The target is a response regulator transcription factor from the FCB group of bacteria, possibly just one domain of it.

Target sequence: MERSTKITSTESGILQLLQKGFSNKKISKETGVTINTVKYHLKQIYKKLHAHNRVEAINKFKDINSKPHTQ

Starting antibody Fv, each chain numbered sequentially: VH: QVQLTESGPGLVAPSQSLSITCTVSGFSLTSYEVHWVRQPPGKGLEWLVVIFEDGSAAYNSALKSRLSISKDNSKSQVFLKMNSLQTDDTAMYYCARENYFDYWGQGTTLTVSS VL: DIELTQSPATLSVTPGDSVSLSCRASQSVDNELHWYQQKSHESPRLLIKYATTRMSGIPSRFSGSGSGTDFTLSINSVETEDFGMYFCQQSDDMPMTFGGGTKLEIK

Here is the predicted structure of the unmutated complex.
Amino acid sequence: MERSTKITSTESGILQLLQKGFSNKKISKETGVTINTVKYHLKQIYKKLHAHNRVEAINKFKDINSKPHTQ
Amino acid sequence: QVQLTESGPGLVAPSQSLSITCTVSGFSLTSYEVHWVRQPPGKGLEWLVVIFEDGSAAYNSALKSRLSISKDNSKSQVFLKMNSLQTDDTAMYYCARENYFDYWGQGTTLTVSS
Amino acid sequence: DIELTQSPATLSVTPGDSVSLSCRASQSVDNELHWYQQKSHESPRLLIKYATTRMSGIPSRFSGSGSGTDFTLSINSVETEDFGMYFCQQSDDMPMTFGGGTKLEIK
């Protein structure tokens, strides 16, 4: 579980802010964690989503959130 | 003035567990991440684990089954536990602040010997 | 894991010489490469963060350059207090890794 591909609640919170177009600095301010910690979480998110940048990560997160109703 | 200080048992027997404490001052554990790094005698540095200010942690996968990290923000303490010690775990153990390690403790020596 | 290869392993110089220490990463680490000095029986000391940013209190004879995979620490006019071990470290990906070090020693 700890090293699973699951998006954690912390990571989900960061992704929601990323979807709003927030910079790493604004995410840091909103969450109360440092910019370095935001960068770490984003890299984990990108790995878990198999994304290479913010735009790709946002799109893949949207896909996950919409998939429970596909079948 | 930022300071980190490690404390640990010094000498332990193989198969036992290590518990070492990093006590910090001059900064808050709610604002900065803390890392553990070790250095075997005469050898290079090996990163072990980080605990972020939000309490999340990331582990060196080579050691993941034997390591745990926790902290007590109110006591300004970070705790490292390592199970199933072997003689090649003999090293100096450091705690350090930030991902570019701007401040290091003076280190605590662990010797694993029968 | 990102491997950092430092070269040379040992660098023997006379005080006053200028030297360059190399750190090569197995994949790009952007600018997330940091340089440390370690003297015998001491903790490492951060010299340069993010490839090029010299830390407060570090003499101007130290400078860092490079990005991506190839990084250099330069010491202009080595002084006797500069002898010791030098390590690079990357913070781009977990696990964070260190180079094997370059020993700077008196000729």

All the structures and every shift in binding described here come from computation, not experiment.

The first mutant pairs VH S56H with VL E32R and gives a predicted loss. Neither it nor the starting design settles into a reliable position on the target, so no contacts can explain the result.

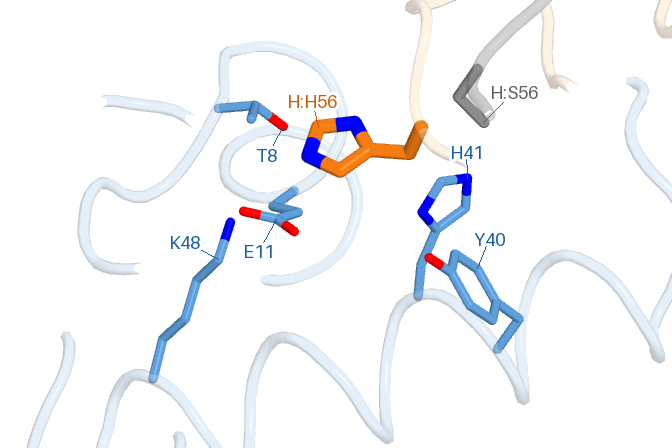
VH S56H near the target's Y40 and H41, with the old side chain gray, the new one orange and target residues blue. Only one of the repeated predictions is pictured each time, with dashes for its possible hydrogen bonds; some don't hold up in repeat predictions, and the text doesn't count them.

Combining VH D54R with VL D92N also brings a predicted loss against the start. Both changes remove a negative charge, but the placement is still too uncertain to say whether that matters.

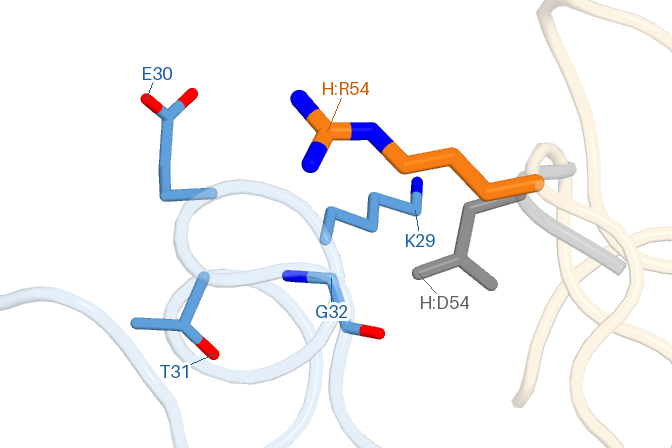
VH D54R beside target residues K29 to G32, with the old binder laid onto the new pose.

For VH F52L, VH S56G and VL Y50N, the prediction is a loss. All three side chains shrink and two aromatic rings go, again without a trustworthy complex to interpret. The starting design stays.

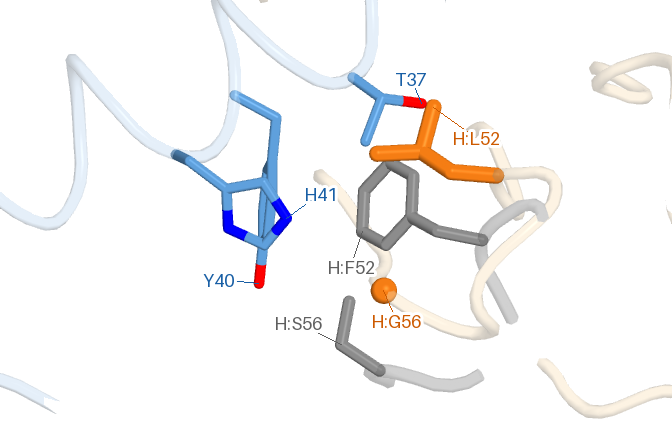
VH F52L and S56G with the target's T37, Y40 and H41.

VH E53D and VH A57T together produce a large predicted gain, and the antibody now has a well-defined position. In CDR-H2, D53 rests against the target's V33 and T34, hydrogen bonding to the backbone of T34 and to T37. VH T57 uses its own backbone to hydrogen bond to the target's Y40.

Aspartate is one carbon shorter than glutamate, which may hold its carboxylate at the right distance where a target loop runs into a helix. The changes arrive together, so neither can take sole credit. This becomes the best design so far.

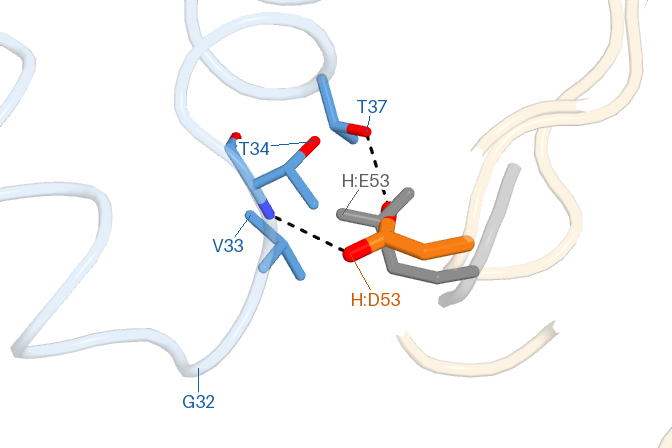
VH E53D with the target's V33, T34 and T37.

A mutant with VH F52A, VH D54L and VL D93E shows a large predicted loss. Beforehand, VH F52 lies against the target's T37 and Y40, VH D54 touches V33 and hydrogen bonds to H41, and VL D93 forms a salt bridge with K47. Alanine lacks the ring and leucine cannot make that hydrogen bond, though glutamate keeps the charge. The new complex is too uncertain to show which matters.

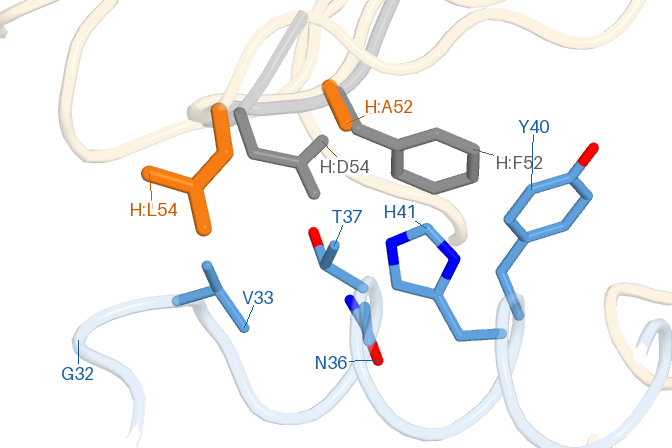
VH D54L and F52A laid onto the earlier design's pose, near the target's V33, T37, Y40 and H41.

On its own, VH N99L yields a large predicted gain. This CDR-H3 residue gives up a hydrogen bond to the target's N36 and presses against it instead. Close packing may be worth more here than that bond, although the contacts hardly explain so big an effect. L99 joins the best design so far.

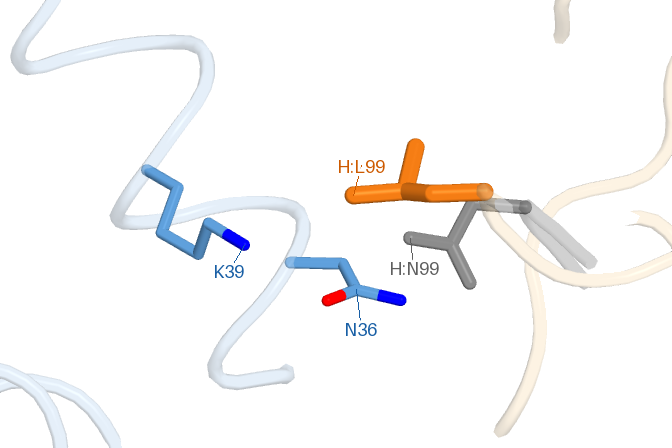
VH N99L with the target's N36 and K39.

VH D54S, VL E32D and VL D93S add up to a large predicted loss, with no dependable binding position. The original residues all have polar partners on the target: H41 for VH D54, K39 for VL E32 and K47 for VL D93. The serines drop their charges, and aspartate shortens the reach toward K39. Weaker pairing with this basic surface is a plausible cause.

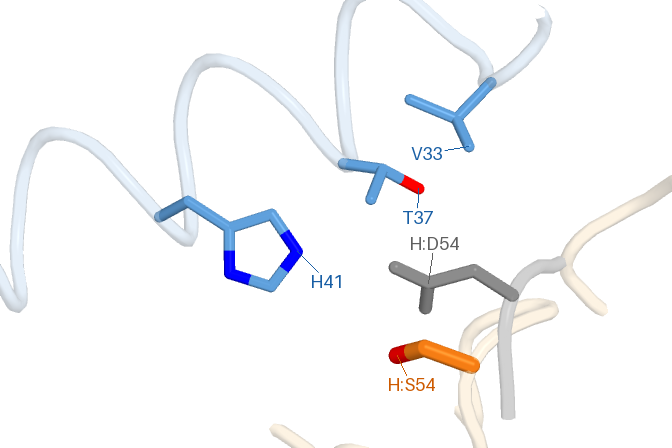
VH D54S with the target's V33, T37 and H41.

With VH F52M, VH D53Y and VL M94Q, the outcome is a large predicted loss, and the model can no longer place the antibody firmly. VH F52 and VL M94 both normally lean on the target's Y40. The changes replace a flat ring with a flexible chain and a nonpolar side chain with a polar one, while crowding the spot beside the target's T34. Any of these could contribute.

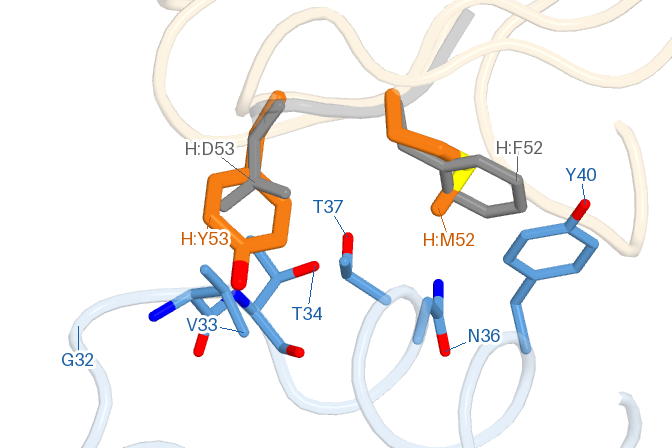
VH D53Y and F52M laid onto the earlier design's pose, near the target's T34, T37 and Y40.

Adding VH S31N while reverting with VH L99N leads to a predicted loss. Position 31, in CDR-H1, only grazes the target's T34 with either side chain. N99 regains its hydrogen bond to the target's N36 and stays packed against it. The contacts do not explain the loss, but it agrees with the earlier preference for leucine.

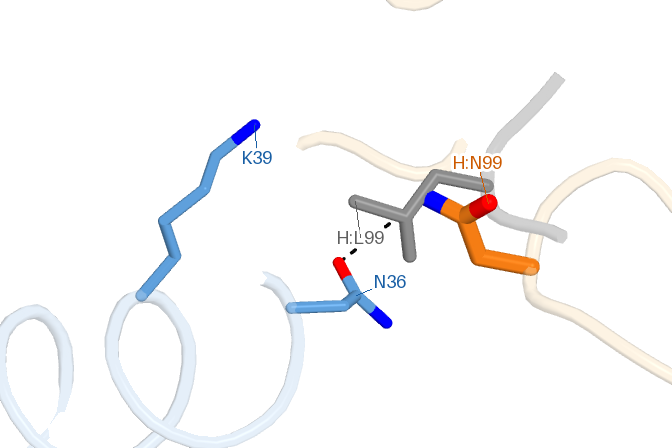
VH L99N with the target's N36 and K39.

VH T30V, VH E98K and VL D93R come out as a large predicted loss, leaving the complex poorly defined. VH T30 has only a glancing contact with the target's T34, but VH E98 hydrogen bonds to N36 and VL D93 sits against K43 while pairing with K47. Both acids turn positive, and arginine would face those lysines directly, so repulsion is a reasonable suspect.

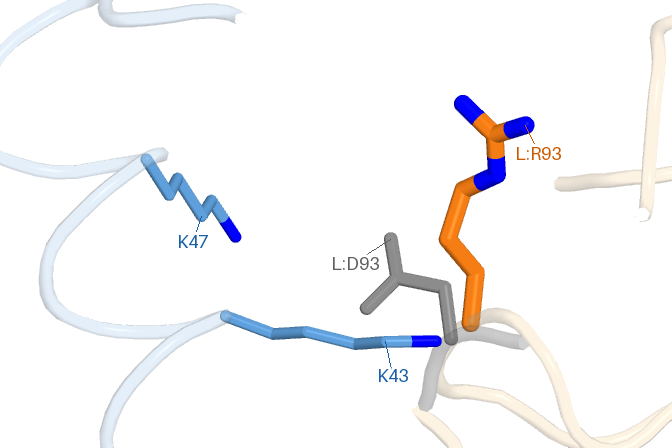
VL D93R with the target's K43 and K47.

Bringing VH S31N, VH E98W and VH L99N together gives a predicted gain. N31 still only brushes the target's T34, and N99 again touches and hydrogen bonds to N36. Position 98 trades its hydrogen bond to N36 for a broad contact across the target's T34, I35 and N36.

Because S31N and L99N gave a predicted loss on this same background, the credit goes to tryptophan. Its large ring probably helps by covering the start of the helix, including the nonpolar I35. All three changes pass into the best design so far.

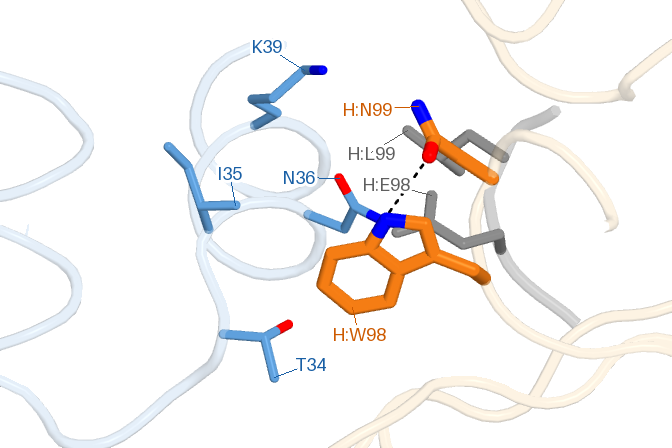
VH E98W and L99N with the target's T34, I35, N36 and K39.

A large predicted loss follows from VH D54Q, VH W98H and VL E32D, and the binding position becomes unclear. Histidine offers less surface than tryptophan for the target's I35, glutamine removes the charge beside H41, and aspartate may fall short of K39. Their effects cannot be separated.

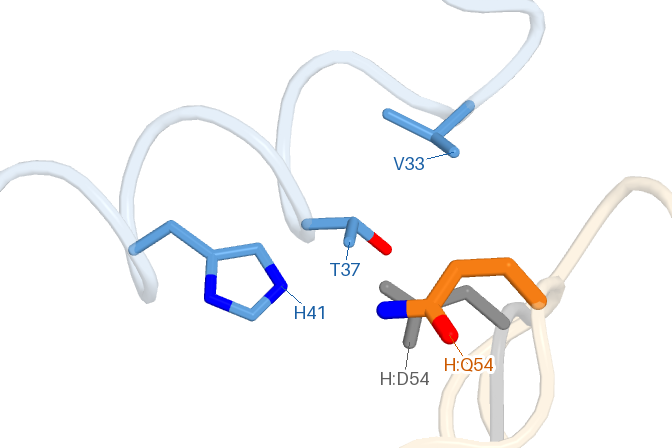
VH D54Q with the target's V33, T37 and H41.

The combination of VH F52L, VH D53Y and VH N99D registers a large predicted loss. It removes the ring against the target's Y40, replaces the carboxylate bonded to T34 and T37, and puts a charge beside N36. No convincing complex remains to tell these apart.

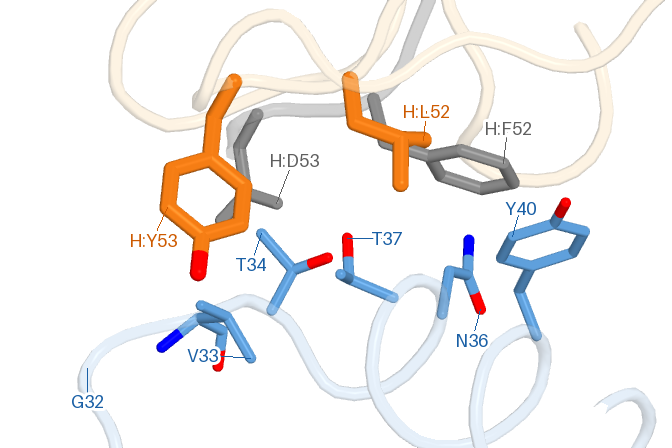
VH D53Y and F52L laid onto the earlier design's pose, near the target's T34, T37 and Y40.

Taken alone, VH D53Y causes a large predicted loss and unsettles the antibody's placement. Tyrosine is probably too bulky to reproduce aspartate's short hydrogen bonds to the target's T34 backbone and T37. This change could therefore account for both earlier mutants that carry it, which says little about their other changes.

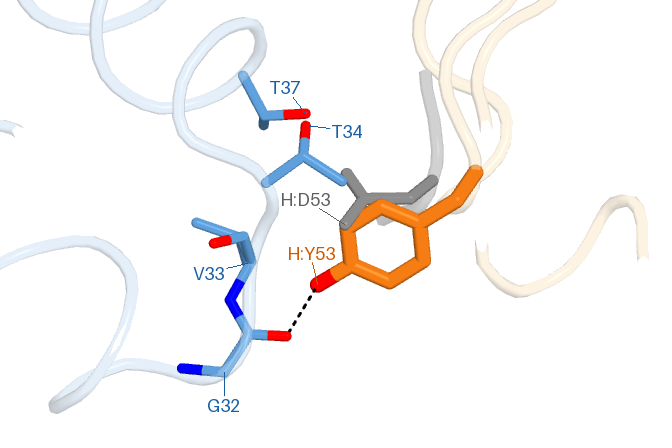
VH D53Y with the target's V33, T34 and T37.

VH D53L likewise means a large predicted loss and an uncertain complex. Leucine is much closer to aspartate in shape, but its side chain cannot hydrogen bond to the target's T34 or T37. The site seems to need polar chemistry as well as compactness.

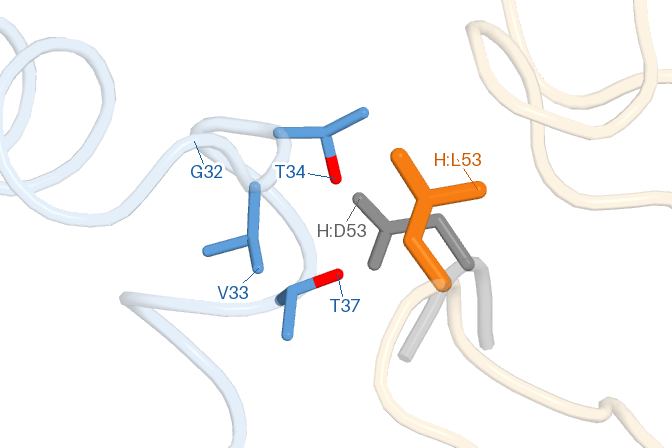
VH D53L with the target's V33, T34 and T37.

VL D92E leaves predicted binding essentially unchanged. Either acid at this CDR-L3 position forms a salt bridge with the target's K43, whose flexible side chain can presumably absorb the extra length. D92 stays.

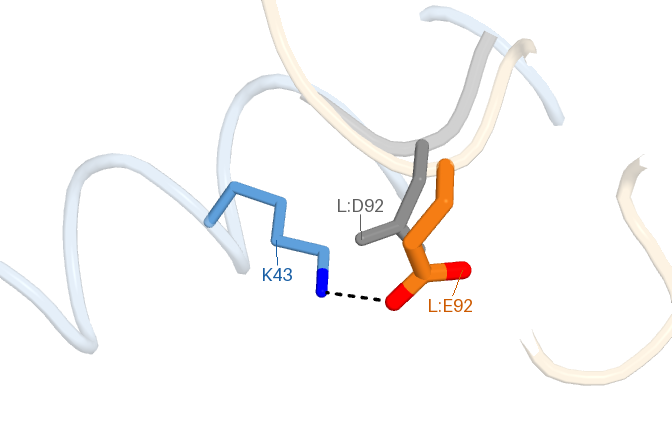
VL D92E with the target's K43.

The best design overall carries VH S31N, E53D, A57T and E98W, with VH position 99 back at asparagine and VL unchanged. It has a confidently modelled interface and a large predicted gain over the start.

Final sequences: VH: QVQLTESGPGLVAPSQSLSITCTVSGFSLTNYEVHWVRQPPGKGLEWLVVIFDDGSTAYNSALKSRLSISKDNSKSQVFLKMNSLQTDDTAMYYCARWNYFDYWGQGTTLTVSS VL: DIELTQSPATLSVTPGDSVSLSCRASQSVDNELHWYQQKSHESPRLLIKYATTRMSGIPSRFSGSGSGTDFTLSINSVETEDFGMYFCQQSDDMPMTFGGGTKLEIK

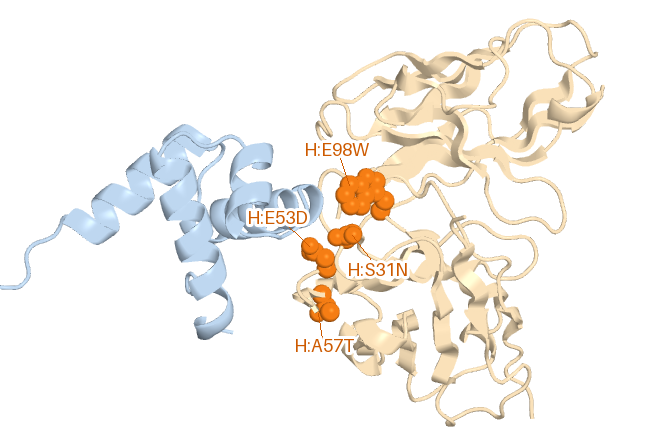
The final complex, with the target pale blue, the binder pale orange and side chains that differ from the start as orange spheres.

The predictions favor a short, hydrogen-bonding acid at VH 53, against the target's T34 and T37, and a large aromatic at VH 98, across T34 to N36. The target's N36 also bonds to VH E33 and N99. Leucine does better at VH 99 alongside E98, but is untested with W98. Around the target's Y40, the favored design keeps nonpolar side chains at VH F52, VH A58 and VL M94, plus a backbone hydrogen bond from VH T57.

The target's basic residues are met by acids: H41 by VH D54, K39 by VL E32, K43 by VL 92 and K47 by VL D93. Either acid serves at VL 92, while the other three are only ever changed in combination. The predictions argue most directly against a bulky or nonpolar residue at VH 53, and more tentatively against shrinking the rings at VH 52 and 98 or removing or reversing the charges that face the target's lysines.